The site on this Micrococcaceae flavodoxin family protein posed a mixed chemical problem: a largely nonpolar surface of helix and strand lay beside a strand edge bearing both acidic and basic side chains. A binder had to cover the first while accommodating the backbone and charges of the second. All structures and all shifts in binding described here were computed, not measured.

Target sequence: MRAHIVYDSAFGNTKTVAEAVAQALEALNATAVSVADFDPGSLAADDLLVVGSPINGWRPTPRITQLLGQLANGKLKGINAAAFDTRIRFFIHGDAAKKMTKLLKDGGAHVVSSPA

Starting binder sequence: QEVRVDFSGLAPTLARILREKYGEEEARRVARRMERLADEADEALRQGFSPDDRAAIRAIARALRDFARAILREQ

In silico complex, binder last:
Amino acid sequence: MRAHIVYDSAFGNTKTVAEAVAQALEALNATAVSVADFDPGSLAADDLLVVGSPINGWRPTPRITQLLGQLANGKLKGINAAAFDTRIRFFIHGDAAKKMTKLLKDGGAHVVSSPA
Amino acid sequence: QEVRVDFSGLAPTLARILREKYGEEEARRVARRMERLADEADEALRQGFSPDDRAAIRAIARALRDFARAILREQ
């Protein structure tokens, strides 16, 4: 299994988080990669796809949204997936992680539901 | 300005994968690495960052510690 930590970042916060997650997941050969540089063809069965985005206008960034749209046609079957977001407190409406999670599920990824 | 990181969707998925594929000890190693990265971030704050950068670094360190706790909580 390999982990792909795909992020978009306007101010560096999401990149820093993605890099920390990748460092913590060394045993999974994790890499942090900008959405601009990510090749979806690099995903292999049973891999972990983590998507990280700042909240931008109540949603993930356009580049993350475009990537997840490309993956929605069942291309994530057999892939483990999860999402995280970063936000500035004054913009607490919208939830980029929830939107990305829904799109990952629509792509066929296995997403573990949080119990609470 | 306050920065927040939300790992609530990631931590359960990751904890399950780590335990099922790599075992409980690897899940604990990942949590410890996140705590070490949070400690390193706190240490880096002493190197003279702008007020905005310091707030962001603190938020990231807190989020990594919360993430580690969530991994250890998932069974």

The 75-residue minibinder paired a short strand with the target's backbone at Asp85 and Arg87 and laid three helices against the adjoining surface. Each variant was made from, and compared with, the best design so far, termed the incumbent. All changes were in the binder.

Given R4L/L10S, the model expected greatly diminished binding. Arg4, in the binder's strand, had made a backbone hydrogen bond with target Arg87, while Leu10 in the first helix had packed against target Val50 and Ala82. The variant could not be placed reliably. A small, polar serine would cover that nonpolar patch poorly, but its effect was not separated from that of R4L.

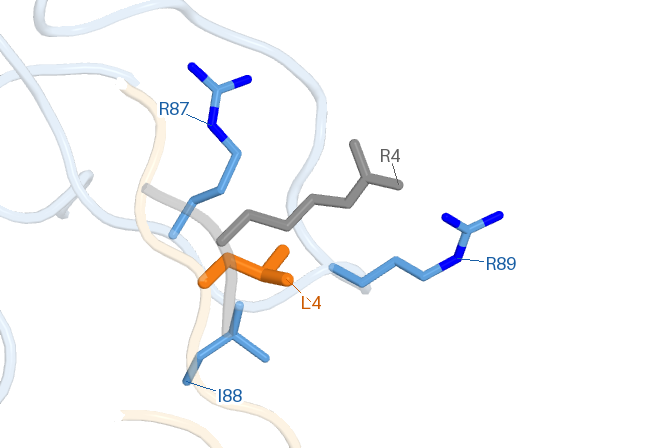
R4L, overlaid on the earlier pose beside target Arg87, Ile88 and Arg89, with the old side chain in gray, the new in orange and target residues in blue. Throughout, dashed lines are the polar contacts of just the one model drawn; a bond that most other predictions lack is treated as absent in the text.

The E26V/V30I variant's predicted affinity was far lower than the incumbent's. In the second helix, Glu26 had rested on target Ala27 and Val30 on target Leu25. Both replacements were nonpolar and branched at the beta carbon, and with no dependable complex, neither could be singled out.

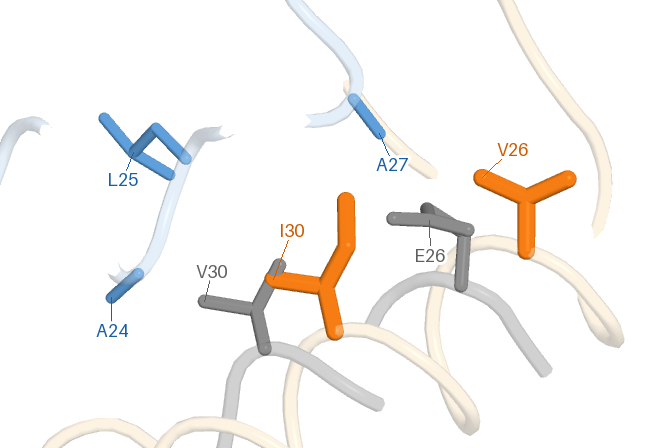
E26V/V30I near target Ala24, Leu25 and Ala27.

Introduced into the incumbent, P12G/L18W produced a large predicted loss in binding. These first-helix positions had only grazed the target, Pro12 at Val112 and Ser114, and Leu18 at Leu28. Such slight contacts did not explain why the binding mode became uncertain; a flexible glycine or bulky tryptophan may have disturbed the binder's own fold.

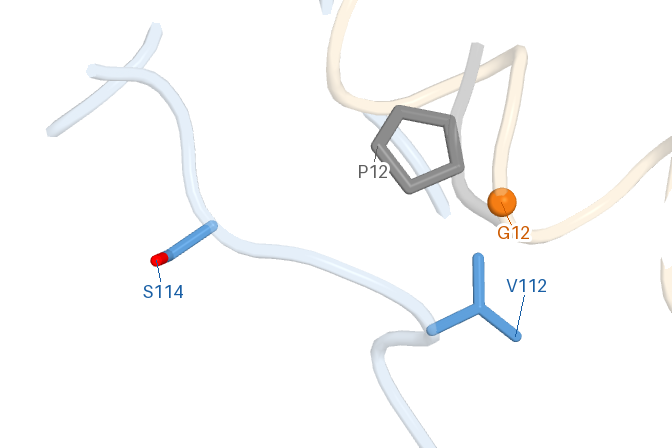
P12G beside target Val112 and Ser114.

The computed outcome for K21L/I60H was a large loss, with no well-defined pose. Lys21 in the first helix had packed on target Met1 and formed a salt bridge with target Asp46, while Ile60 in the third helix had covered target Thr16 and Val17. The pair removed a charge and brought a polar ring to a largely nonpolar contact, either of which could have mattered.

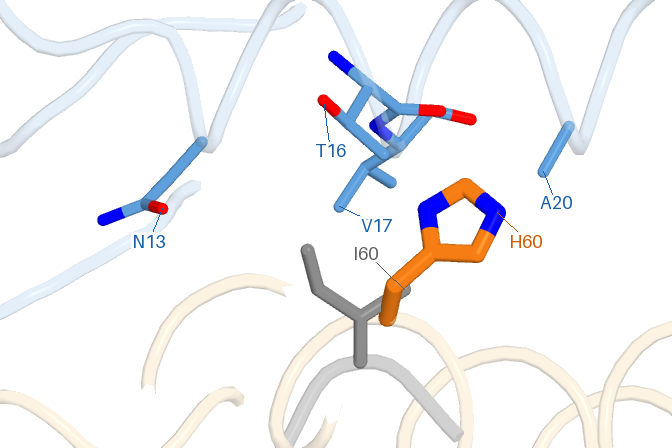
I60H, overlaid on the earlier pose near target Asn13, Thr16, Val17 and Ala20.

For D6R/P12S, the model expected binding to fall steeply. Asp6 in the strand had made a backbone hydrogen bond with target Asp85 and a salt bridge with target Arg87, despite lying near the like charges of target Asp85 and Asp95. Pro12 had been peripheral. The placement became unreliable, and this variant alone could not apportion the loss.

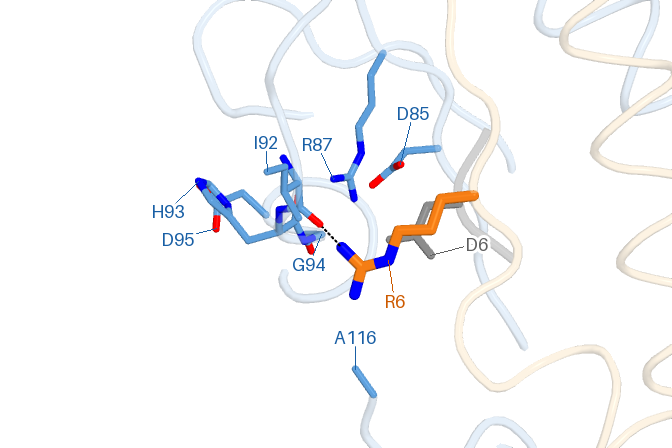
D6R among target residues including Asp85, Arg87 and Asp95.

Given D6R alone, the model expected sharply diminished binding and settled on no clear pose. The charge reversal was thus sufficient without P12S. Although arginine might have complemented the target's aspartates, the result suggested that pairing with target Arg87, or having a short side chain here, mattered more.

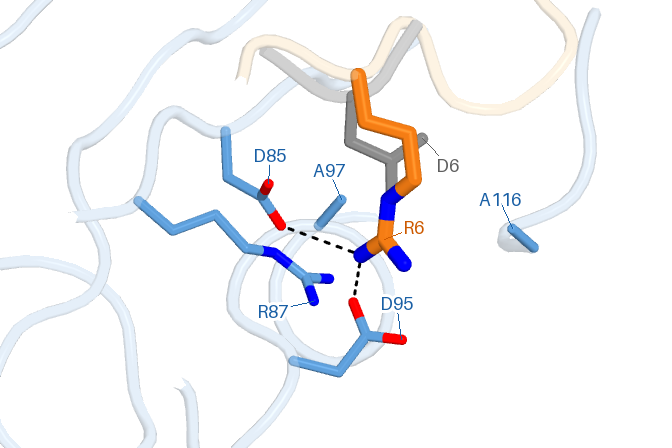
D6R with target Asp85, Arg87, Asp95, Ala97 and Ala116.

The F7M variant's modelled affinity was lower than the incumbent's. Phe7, in the loop after the strand, had packed against target Val17, Val21 and Phe84. Methionine preserved the nonpolar character, yet its complex was uncertain, suggesting that this patch preferred a broad, rigid ring to a flexible chain.

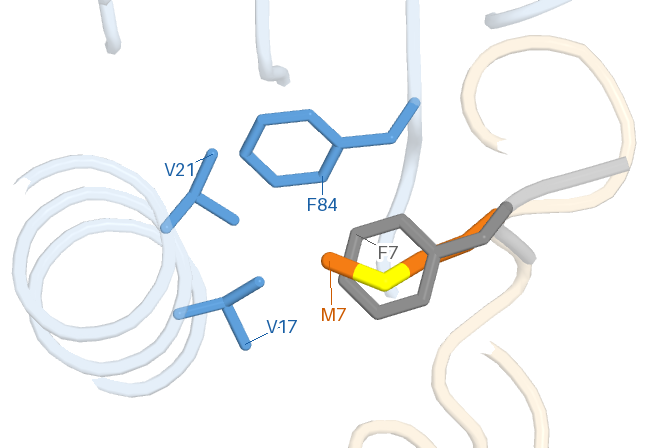
F7M against target Val17, Val21 and Phe84.

In the incumbent, Q1V/L14F produced a large computed loss in binding. The terminal Gln1 had lain against target Ile88, and Leu14 in the first helix against target Leu25. No trustworthy arrangement emerged. Phenylalanine may have been too large for the space leucine had filled, although a contribution from Q1V could not be excluded.

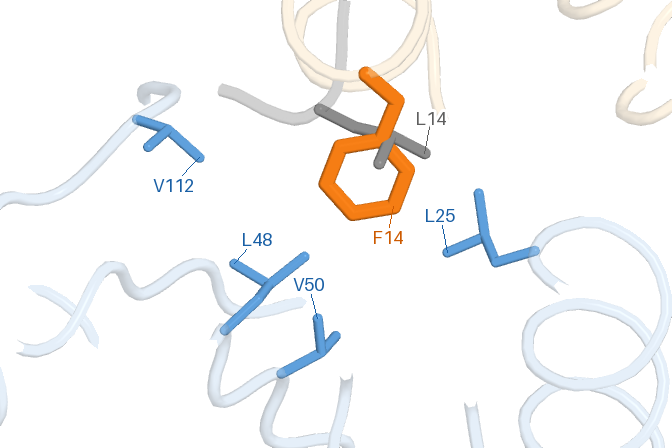
L14F near target Leu25, Leu48, Val50 and Val112.

The predicted outcome for F7Y/Y22R was a heavy loss. Tyrosine added a hydroxyl to the ring facing target Val17, Val21 and Phe84, and arginine replaced the first-helix tyrosine that had covered target Leu28. Both made a hydrophobic contact more polar, a plausible reason why the model could no longer position the binder with confidence.

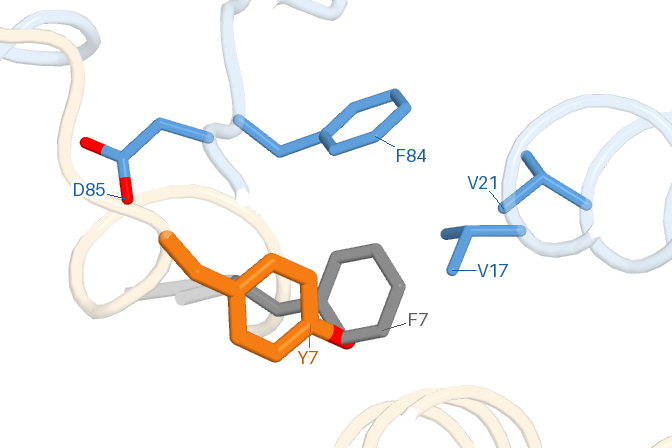
F7Y, overlaid on the earlier pose near target Val17, Val21, Phe84 and Asp85.

For A56P/L64F, the model expected binding to fall. Both positions lay in the third helix. Pro56 packed on target Asn13, which alanine had only brushed, and Phe64 kept leucine's contact with target Ala20 while also reaching target Val21. Binder Leu18 also settled against target Leu28. The added contacts did not account for the decline, which may have reflected helix strain from proline or crowding by phenylalanine.

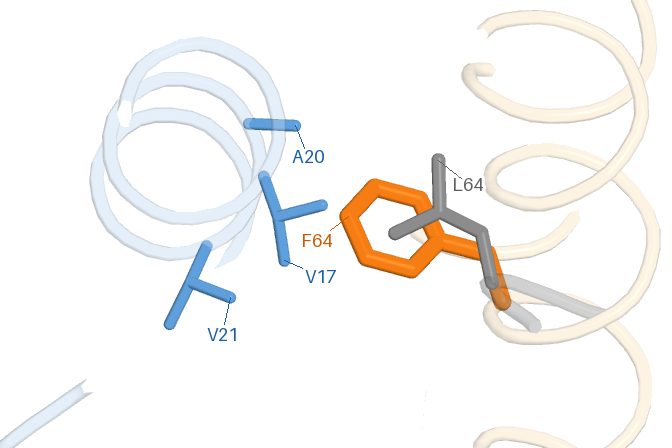
L64F beside target Val17, Ala20 and Val21.

Given F7R, the model expected severely diminished binding and offered no credible pose. A charged group among target Val17, Val21 and Phe84 would give up water without finding a compensating partner. This probably explained why arginine fared worse than methionine, which had lacked the ring but remained nonpolar.

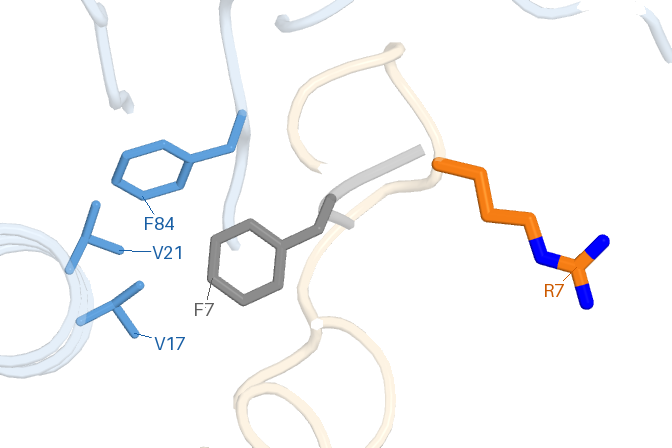
F7R, overlaid on the earlier pose at target Val17, Val21 and Phe84.

The V30I variant's computed affinity was much lower than the incumbent's. Isoleucine added just one methylene group where valine had met target Leu25, yet the pose became doubtful even without E26V. A tight fit in this part of the second helix was a reasonable inference, though the contacts did not establish it.

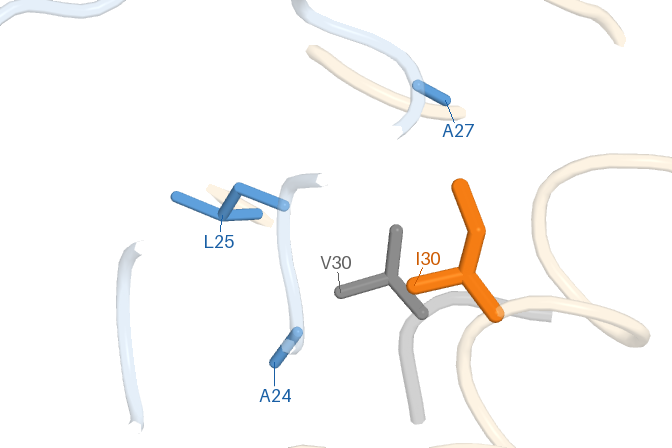
V30I near target Ala24, Leu25 and Ala27.

Placed in the incumbent, E2Q/L10V produced a predicted loss in binding. Glu2, just before the strand, had engaged target Arg89 through a backbone hydrogen bond, packing and a salt bridge. Glutamine lacked the charge, and valine had less reach than Leu10 toward target Val50 and Ala82. The complex was poorly defined, and either change could have been responsible.

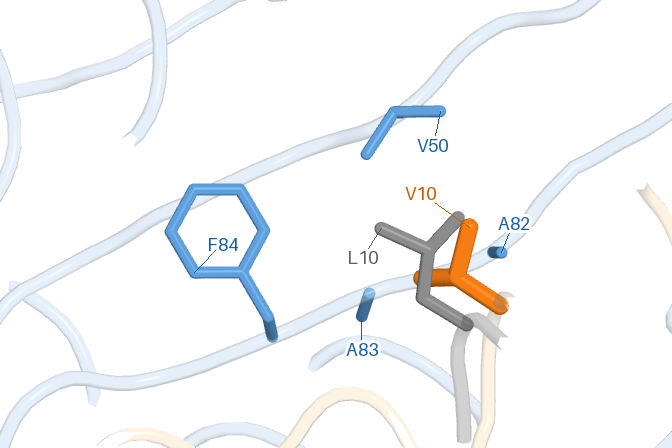
L10V beside target Val50, Ala82, Ala83 and Phe84.

The modelled outcome for R4E was a large gain. Arg4 had packed on target Arg87 and sat close to the like charge of target Arg89. Glu4 kept the backbone hydrogen bond with Arg87 and added a salt bridge to it, so repulsion had apparently given way to attraction. The gain came despite lost contacts between binder Glu2 and target Arg89 (packing), and between binder Thr13 and Arg16 and target Val112. R4E was carried forward.

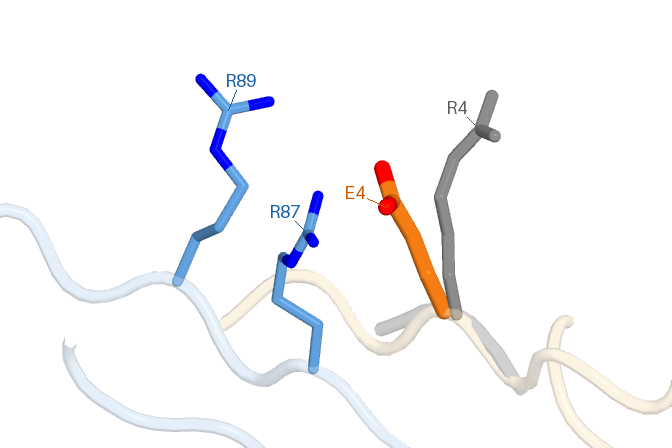
R4E beside target Arg87 and Arg89.

For E4Q/F7Y, the model expected binding to drop far below that of the new incumbent. Glutamine could not sustain the salt bridge with target Arg87, and tyrosine again brought a hydroxyl toward target Val17, Val21 and Phe84. No convincing pose was obtained. Because F7Y was never tested alone, its share of the loss remained unknown.

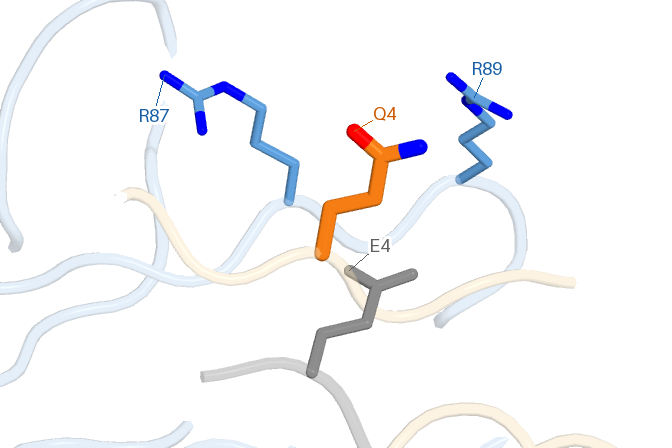
E4Q beside target Arg87 and Arg89.

Given T13V/L18F, the model expected improved binding. In the first helix, Val13 retained threonine's contact with target Ala82 and also packed on target Val112, while Phe18, like leucine, only skimmed target Leu25 and Leu28. Binder Arg16 gained a hydrogen bond to target Asn80, and binder Met34 reached target Val21. Replacing a hydroxyl with a methyl plausibly suited the nonpolar surface, but neither change was isolated. Both were carried forward.

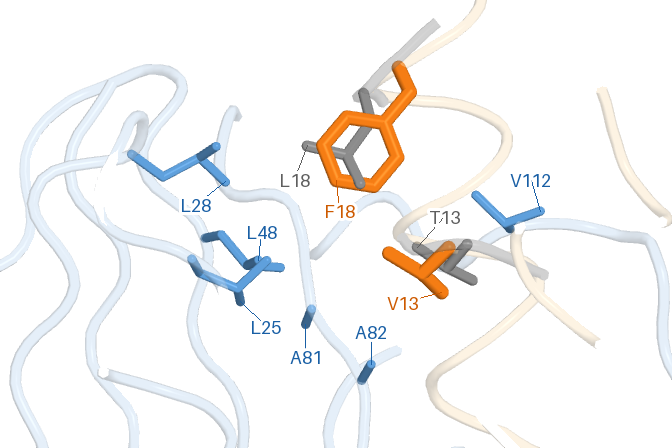
T13V/L18F, with the old binder overlaid on the new pose, near target Leu25, Leu28, Ala82 and Val112.

The R16L/I17V variant's predicted affinity was far below the incumbent's. Leucine could not make the side-chain hydrogen bond available to Arg16 at target Asn80, and valine shortened the first-helix residue that had packed on target Met1, Leu48 and Asn80. Either deficit might have left the binder without a clear placement.

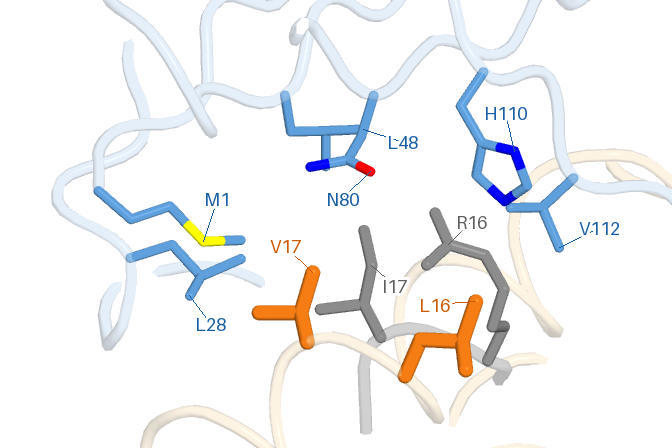
R16L/I17V near target Met1, Leu48, Asn80 and Val112.

Introduced into the incumbent, K21Q produced essentially no net change in predicted binding. Glutamine gave up the packing on target Met1 and the salt bridge with target Asp46, remaining only marginally in touch with either. That ion pair therefore seemed to contribute little, and the earlier K21L/I60H loss was unlikely to reflect the missing charge alone. The incumbent kept Lys21.

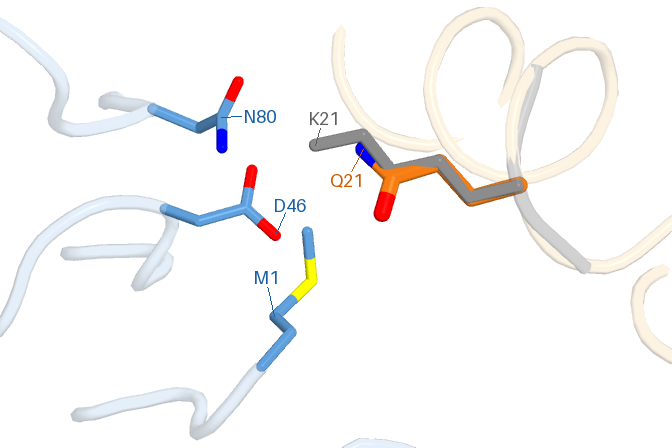
K21Q near target Met1, Asp46 and Asn80.

The computed outcome for A56L was a large loss. Leu56 packed on target Asn13 and Thr16, where alanine had scarcely reached Asn13. Binder Phe18 and Leu37 gained contacts with target Leu28 and Ala24, respectively, but binder Val3, Glu26 and Val30 lost theirs with target Asn13, Ala27 and Ala24. The larger side chain may have wedged against this polar spot and shifted the binder.

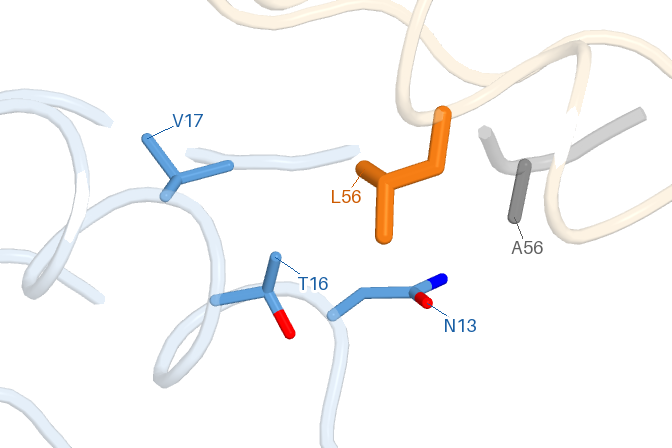
A56L beside target Asn13, Thr16 and Val17.

The best design overall was R4E/T13V/L18F, which had a confidently modelled interface and was predicted to bind far better than the starting design.

Final binder sequence: QEVEVDFSGLAPVLARIFREKYGEEEARRVARRMERLADEADEALRQGFSPDDRAAIRAIARALRDFARAILREQ

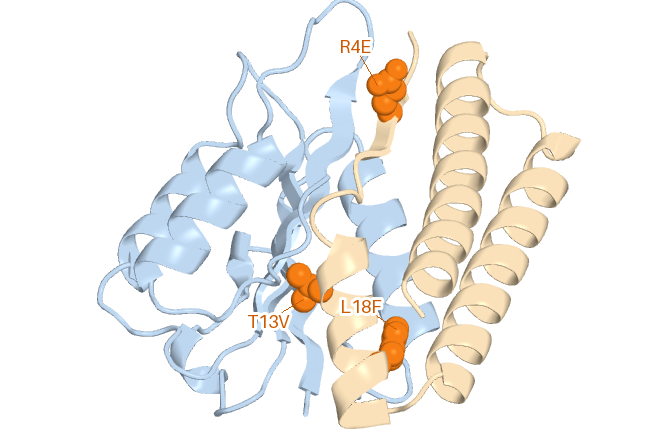
The final complex, with the target in pale blue, the binder in pale orange and the side chains changed by R4E/T13V/L18F as orange spheres.

Along the target's strand edge, the predictions favored backbone pairing from binder positions 2, 4 and 6 to target Arg89, Arg87 and Asp85, with acidic side chains at 4 and 6. Arginine was disfavored at both. On the nonpolar surface they favored phenylalanine at 7, against target Val17, Val21 and Phe84, over a flexible or charged chain, and valine over isoleucine at 30, against target Leu25. Position 56, facing target Asn13, was best left as alanine.

Evidence from paired changes was less specific. It supported Val13 together with Phe18, and retaining Leu10, Leu14, Ile17, Tyr22, Ile60 and Leu64 as the hydrophobic face, with Arg16 directed at target Asn80. The charge at binder position 21 appeared dispensable. Overall, the predictions favored acidic groups beside the target's arginines and closely fitted nonpolar side chains elsewhere, and argued against adding polar groups to the hydrophobic face or adding bulk merely to extend contact.